Client: The target is large ribosomal subunit protein uL29 from Chloroflexota: MAGNMSEIRRMTDDEIRKAIDDAKRELFNLRFQWSSGQLEDSTRMRKIRKNIARYLTVLRERELAAAVVQEESNAE

The starting antibody Fv, numbered sequentially along each chain, is: VH: QVQLKESGPGLVAPSQSLSITCTVSGLSLRRYIINWVRQPPGKGLEWLGMIDGKGETTYNSTLKSRLSISKDNSKSQIFLKMNSLQTIDDARYYCVRNDPFGDTFDYWGQGTLVTVSA VL: QAVVTQESALTTSPGETVTLTCRSSTGAVTPANFPNWVQEKPDHLFTGLIGAMGSRAPGVPARFSGSLIGDKAALTITGAQTEDEAIYFCALDYNDHWVFGGGTKLTVL

Here is the predicted structure of the unmutated complex.
């Protein structure tokens, strides 16, 4: 969704980690449904993986930004 | 055993249309995403588009006006149609499955060579 | 359109660790690009190795791993074998539009 990254960027790190955990739990359940034949269409799992990837992207952006700030501080 | 096999015309005249059929075995098209990918001679790979288990399609935006992907679940066949071929469309054309758990491009057909000759 | 760039060729030896990289013209590669890795052997034998978030396809040897290193995606082969001589393509997803790199020819001598 076009605004989805903007929404994620407003979340705290703790909120993002919880959302990742929730998404991983849902993905695990869908994998069971797929293996048993209850879930026929794999695009549902793909959509959840994309959401997890978006959450991880924001966390990585913040990690990289924090590393730059620490490097500048240590240069003093 | 999962197998994919492309069948196409070989030679196509400039400005004509290409039709390629991918016949699959060992899987249900209702359950898997299938992609079309091409490789021009001596060059890298180009993704053309995909069709999901429900029949919904997504296309490479630079080629979208010329592409159509469809399937027949009962015949285990996926179809690629491309219009207005030019020599830049010379390539080996592949159908490719995505793995449902990791989205890898896991099973490939052998590919079919298409040459656009004047 | 985005351009995905890989080394054109790399050479390694059996038992060595080698890393192939995948760069995006749009900026740093992110998890949302779903870095994928595909192996091509003669004649037109393609095999998927690594998928979303570094997942290894079933049957792919454990010596293959996918990661993000700095601003690039990376495929690492830990303890290369002679059978690993092949062309390796990466693919990046840009909002349901896949772009493949030009491929890296890996030679194992």
């Amino acid at each position: 969704m076009a605004g989805n990254m903007s929404e994620i960027r407003r979340m705290t790190d703790d909120e993002i980690r919880k959302a990742i955990d929730d998404a991983k739990r849902e993905l695990f359940n869908l994998r069971f449904q797929w293996s048993s034949g209850q879930l026929e269409d794999s695009t549902r799992m793909r959509k959840i993986r994309k959401n997890i990837a978006r959450y991880l992207t924001v966390l990585r952006e913040r990690e990289l930004a924090a590393a730059v700030v620490q490097e500048e501080s240590n240069a003093e | 055993q999962v197998q994919l096999k492309e069948s196409g015309p070989g030679l196509v005249a400039p400005s004509q249309s290409l039709s390629i059929t991918c016949t699959v075995s060992g899987l249900s098209l209702r359950r898997y995403i299938i992609n079309w990918v091409r490789q021009p001679p001596g060059k890298g790979l180009e993704w053309l588009g995909m069709i999901d288990g429900k029949g919904e399609t997504t296309y490479n935006s630079t080629l979208k006006s010329r592409l159509s992907i469809s399937k027949d679940n009962s015949k285990s066949q996926i179809f690629l149609k491309m219009n207005s071929l030019q020599t830049i469309d010379d390539a080996r054309y592949y159908c490719v499955r995505n793995d449902p758990f990791g989205d890898t491009f896991d099973y490939w057909g052998q590919g079919t060579l298409v040459t656009v000759s004047a | 359109q985005a351009v995905v760039t890989q080394e054109s060729a790399l050479t390694t030896s059996p038992g060595e660790t080698v890393t192939l990289t995948c760069r995006s013209s749009t900026g740093a590669v992110t998890p949302a690009n779903f870095p994928n890795w595909v192996q091509e052997k003669p004649d037109h034998l393609f095999t998927g190795l690594i998928g979303a978030m570094g997942s290894r396809a079933p049957g792919v040897p454990a010596r293959f791993s996918g990661s993000l290193i700095g601003d690039k995606a990376a495929l690492t082969i830990t303890g290369a074998q002679t059978e690993d001589e092949a062309i390796y393509f990466c693919a990046l997803d840009y909002n349901d539009h896949w772009v493949f790199g030009g491929g890296t020819k890996l030679t194992v001598l």

Consultant: Every structure and binding effect here is a computed prediction, not a measurement.

Client: What do heavy R30N, R31Y and Y32F do alongside light P31A?

Consultant: The variant is far inferior by the score. Heavy R31 and Y32 originally lie against target W34, and light P31 against target A53, L56 and T57. The variant has no reliable pose, so its contacts are unknown. The start remains the parent sequence.

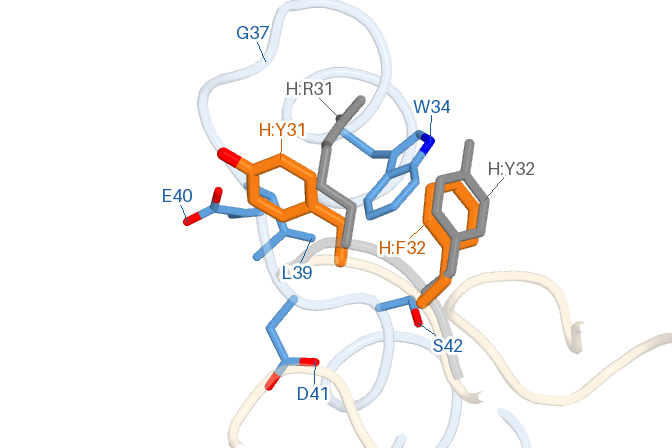
Heavy R31Y and Y32F are overlaid on the parent pose near target W34 and E40, with old side chains gray, new ones orange and target residues blue. Here and below, any dashes link polar atoms that lie close in one sampled model; the text goes by what most predictions agree on, which may be fewer bonds.

Client: And heavy R31Y with light P31E and A32G?

Consultant: By the score, it is far inferior. The tyrosine keeps target W34 and E40, trading a hydrogen bond to W34 for one to target S42. Light E31 loses target T57, and heavy I33 loses target T43. These modest shifts hardly explain the drop.

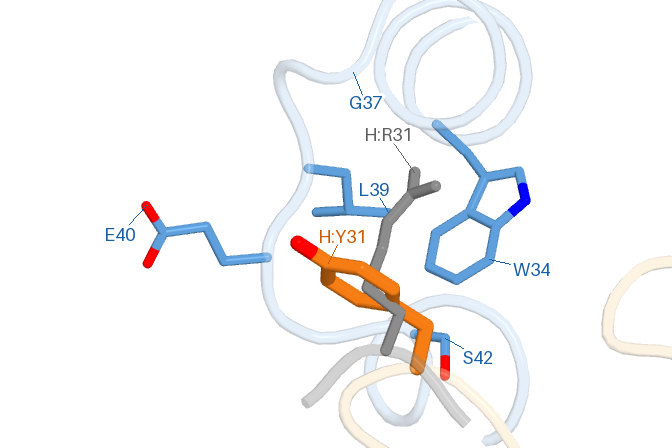
Heavy R31Y is shown beside target W34, E40 and S42.

Client: What about heavy R31K with light A32R and D93A?

Consultant: Far inferior again, with no dependable pose. Light D93A removes the carboxylate that pairs with target R46 and K50, while light A32R adds positive charge near this basic surface. Either may contribute.

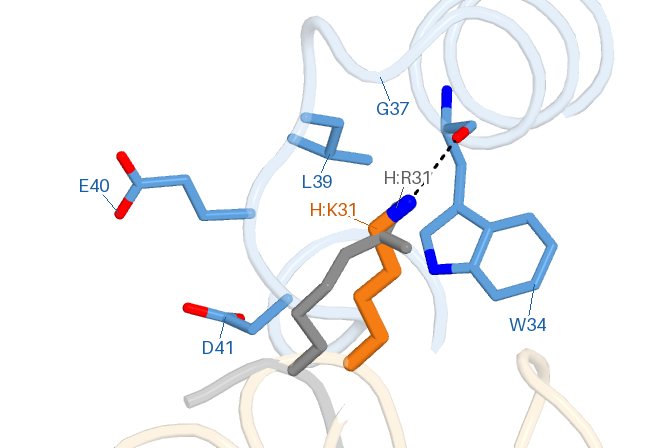
Heavy R31K appears near target W34, E40 and D41.

Client: How do heavy P100M and light T30Q fare?

Consultant: This variant is superior by the score and becomes the parent sequence. In CDR-H3, methionine keeps target W34 and reaches target R31 and M45, though the backbone bond to target R49 goes. Light Q30 adds a hydrogen bond to target R60. Longer reach plausibly helps, but neither replacement is tested alone.

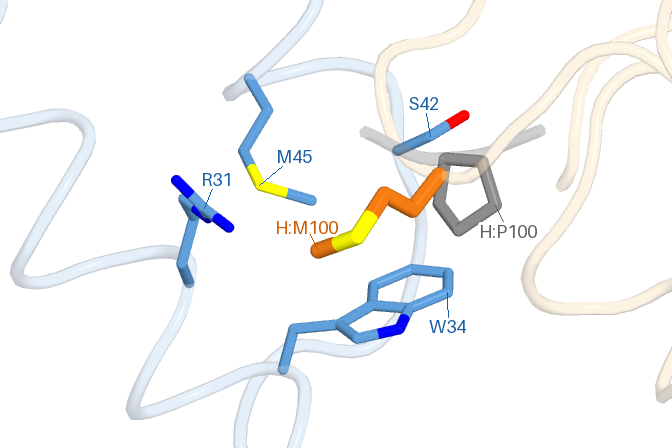
Heavy P100M is drawn with target R31, W34 and M45.

Client: And heavy F101L and D103S with light M53K?

Consultant: That is inferior to the parent sequence. Heavy L101 loses the ring's contacts with target L27 and R31, and serine cannot keep the salt bridge to target R49. Light K53 leaves target R49 and I52, perhaps through charge repulsion.

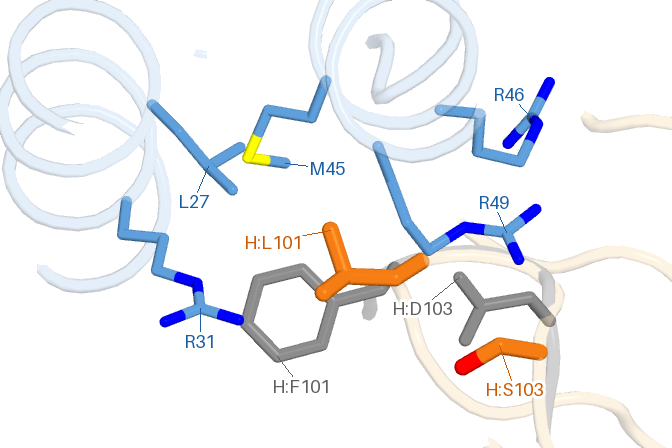
Heavy F101L and D103S are shown with target R31, M45 and R49.

Client: What comes of light Q30E, F34W and S55L?

Consultant: They are about level by the score, and are not kept. Light E30 loses the hydrogen bond to target R60 and sits near the similarly charged target E61. Tryptophan exchanges target A53 for R46, while light position 55 still only grazes target R49.

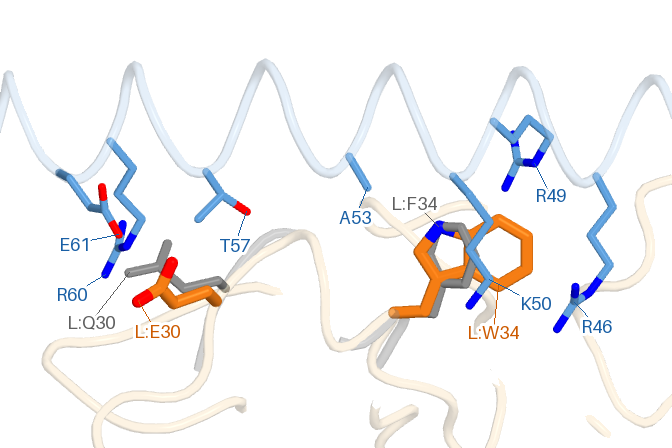
Light F34W and Q30E appear with target R46, K50, R60 and E61.

Client: What about heavy R31Y and M100L with light A32V and M53L?

Consultant: The score rates this superior, and all four enter the parent sequence. Heavy Y31 lies across target W34, L39 and S42, and heavy L100 holds target W34 and M45 while restoring the backbone bond to R49. Light V32 extends its packing to target R54 and T57, and light L53 meets target I52 and A53. Better nonpolar fit is a likely reason, though heavy R31Y also features in two far inferior variants.

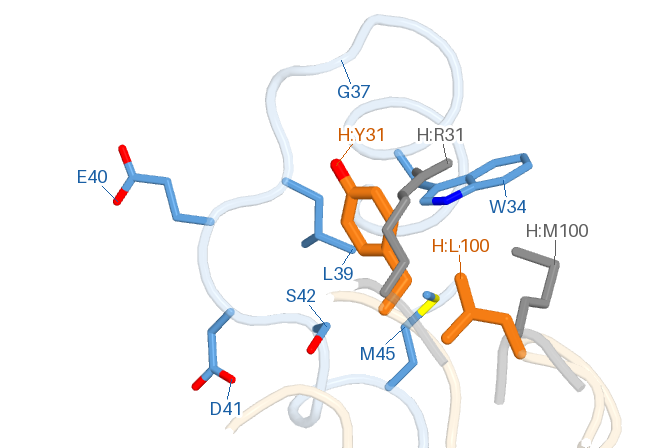
Heavy R31Y and M100L are drawn near target W34, L39 and M45.

Client: And heavy K54N with light V32Q and D96Q?

Consultant: Roughly equal by the score, so the parent sequence stands. Heavy N54 turns a salt bridge with target D41 into a hydrogen bond, light Q32 loses target R54, and light Q96 gives up salt bridges to target R46 and K50. The contacts do not explain why this costs so little.

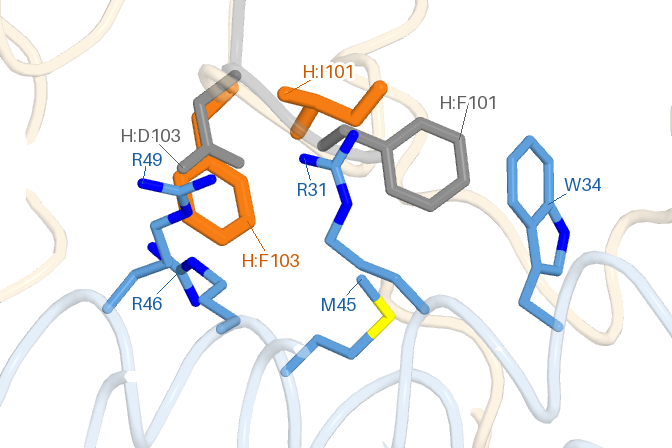
Light V32Q is shown beside target A53, R54 and T57.

Client: How do heavy Y31T, F101I and D103F compare?

Consultant: They are inferior by the score. Threonine and isoleucine make backbone hydrogen bonds but lose the aromatic packing around target W34. Heavy F103 touches target R46 and R49 without pairing with their charges.

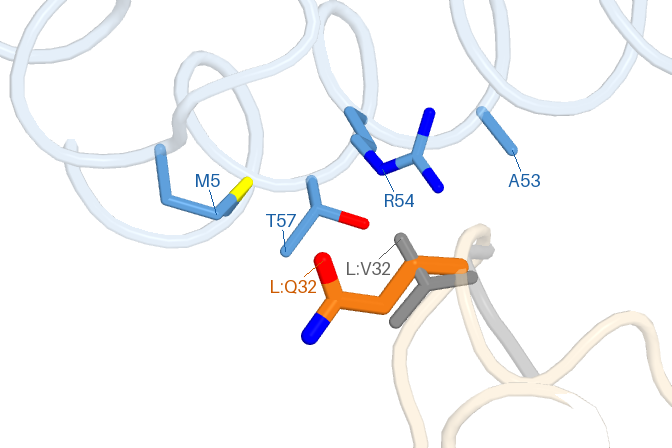
Heavy F101I and D103F appear with target W34, R46 and R49.

Client: And heavy Y31R with light Q30T, P31A and V32A?

Consultant: That variant is far inferior. Heavy R31 keeps target W34 but exchanges L39 and S42 for E40. Light T30 still meets target T57, light A31 retains only target A53, and light A32 scarcely reaches the helix. Thinner packing at both sites may be responsible.

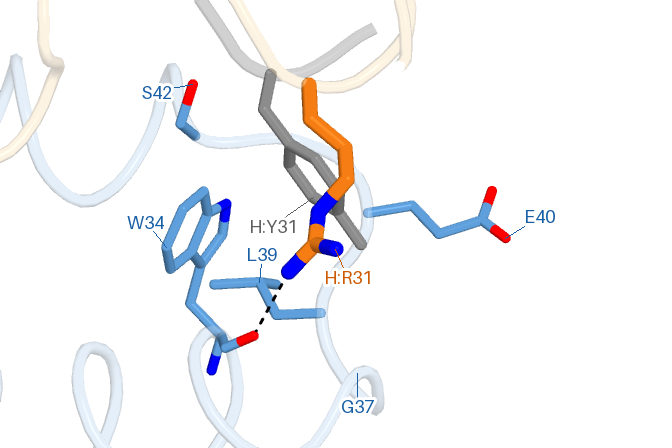
Heavy Y31R is drawn with target W34, L39 and E40.

Client: What of light Q30T, P31A and H97R?

Consultant: Superior by the score, this becomes the parent sequence. Light T30 keeps target T57, light A31 sheds target L56 and T57, and light position 97 has no stable target contact either way. Nearby, the backbone bond of light V32 moves from target T57 to K50, light F34 gains target R46, and light L53 gains target R49, suggesting the loops settle differently. The previous drop therefore probably involves heavy Y31R or light V32A.

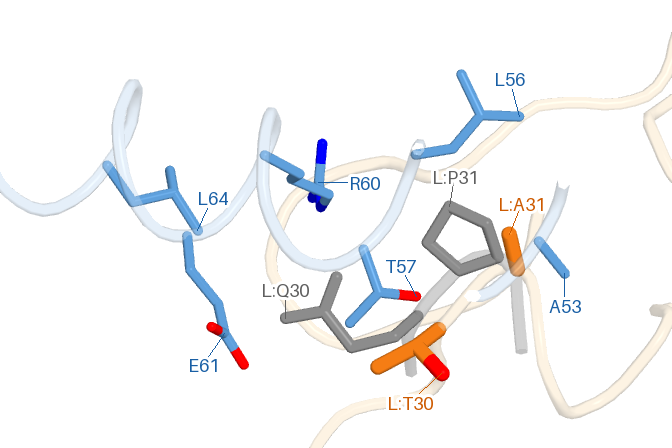
Light P31A and Q30T are shown near target A53, L56 and T57.

Client: And heavy K54R, D99G and F101N?

Consultant: The result is inferior. Arginine preserves the salt bridge to target D41 but approaches the positive target K47, and heavy position 99 stays uninvolved. Asparagine hydrogen-bonds to target R31 yet abandons target W34 and M45, plausibly the larger cost.

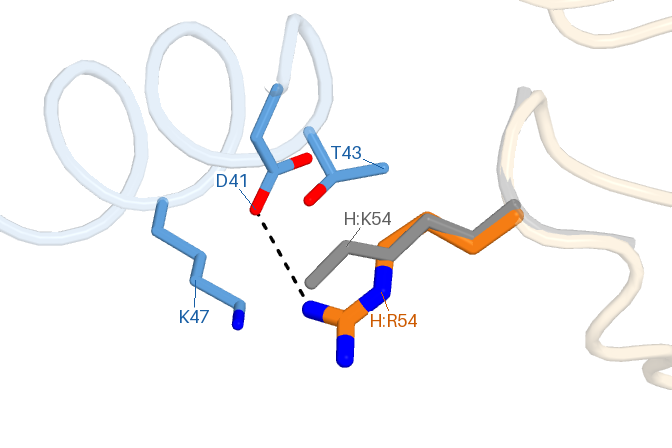
Heavy K54R appears beside target D41, T43 and K47.

Client: What about heavy G53I and G102F with light L53I?

Consultant: By the score, far inferior. Heavy I53 gains target S42 and T43, heavy F102 gains target R31, and light I53 trades target R49 and A53 for L56. However, heavy Y31 loses target L39 and S42, so bulk in place of glycine may displace neighbouring loops.

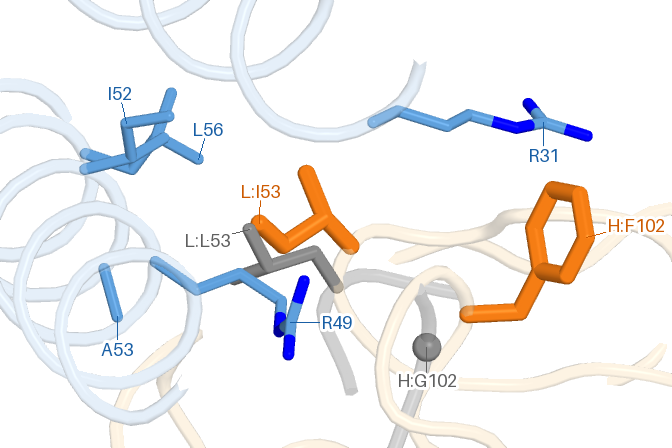
Light L53I and heavy G102F are drawn with target R31, I52 and L56.

Client: How do heavy L100Y and F101W do with light D96E?

Consultant: They are inferior to the parent sequence. Both larger rings retain the old contacts, and tyrosine adds target L39 and S42. But heavy Y31 loses its bond to target S42, possibly through crowding, and light E96 loses the salt bridge to target R46.

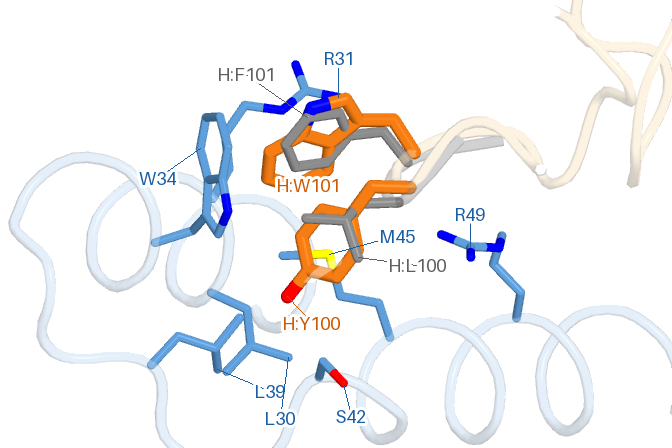
Heavy L100Y and F101W are shown with target W34, S42 and M45.

Client: And heavy Y32F with light A31R and L53M?

Consultant: This is inferior by the score. Heavy F32 loses a marginal contact with target W34, and light R31 reaches nothing beyond target A53. Light M53 lets go of target R49 and I52, and the light framework separates from target R60.

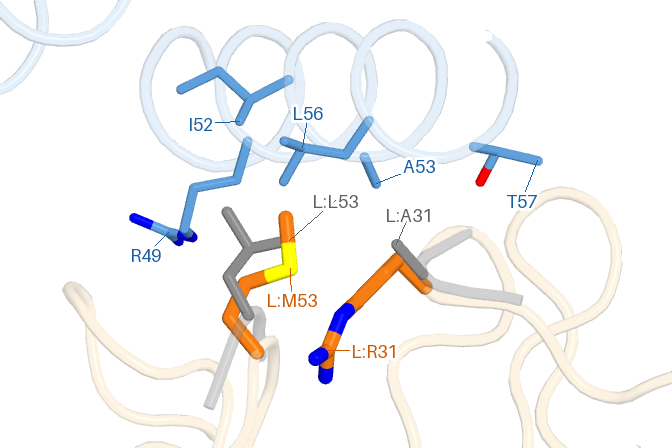
Light L53M and A31R appear near target R49, I52 and A53.

Client: What do heavy Y31K, Y32K and D103E give?

Consultant: A far inferior variant. Both lysines touch target W34, but the tyrosine's packing and hydrogen bonds at target L39 and S42 vanish. Glutamate keeps the salt bridges to target R46 and R49, which makes the lysines likelier causes.

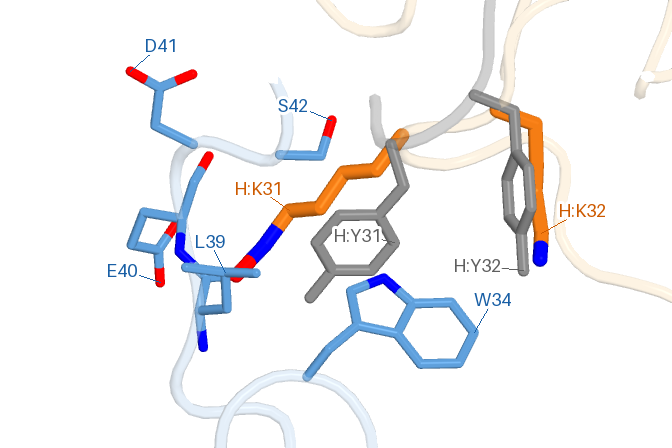
Heavy Y31K and Y32K are drawn beside target W34, L39 and S42.

Client: And heavy D52E with light F34I and L53I?

Consultant: The score rates it inferior. Heavy E52 swaps contact with target T43 for a salt bridge to target R46, but neither light isoleucine holds the target helix spanning R46 to A53. Their shapes may reach it less well.

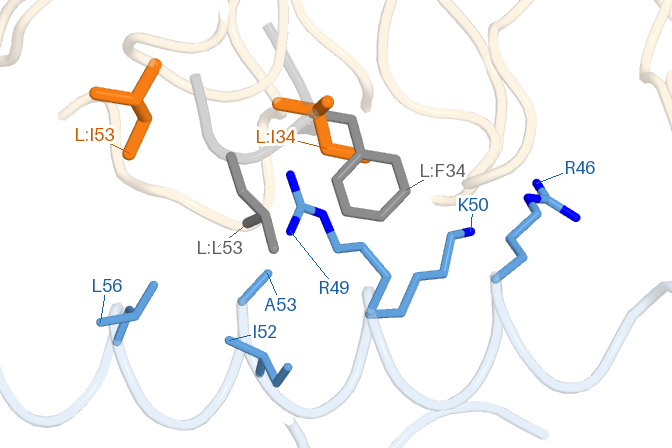
Light F34I and L53I are shown with target R46, R49, K50 and I52.

Client: Which design is best overall?

Consultant: The one carrying heavy R31Y and P100L with light P31A, A32V, M53L and H97R. It is far superior to the start by the score, with a confidently predicted interface: VH: QVQLKESGPGLVAPSQSLSITCTVSGLSLRYYIINWVRQPPGKGLEWLGMIDGKGETTYNSTLKSRLSISKDNSKSQIFLKMNSLQTIDDARYYCVRNDLFGDTFDYWGQGTLVTVSA VL: QAVVTQESALTTSPGETVTLTCRSSTGAVTAVNFPNWVQEKPDHLFTGLIGALGSRAPGVPARFSGSLIGDKAALTITGAQTEDEAIYFCALDYNDRWVFGGGTKLTVL

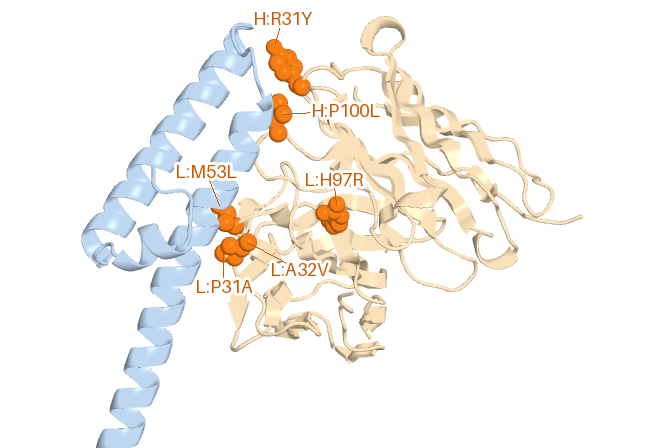
The whole final complex shows the target pale blue, the binder pale orange and side chains differing from the start as orange spheres.

Client: What does this target want from a binder?

Consultant: The predictions favor aromatic and nonpolar side chains around target W34, L39 and M45, supplied by heavy Y31, L100 and F101. They favor carboxylates facing target R46, R49 and K50, especially heavy D103 and light D93, with light V32, F34 and L53 packed along that helix. The charges of heavy K54 and light D96 look more negotiable.

They disfavor losing the heavy Y31 or F101 ring, enlarging heavy G53 and G102, neutralizing heavy D103 or light D93, and placing positive side chains directly against the basic helix. Since the replacements come in groups, each preference remains an inference.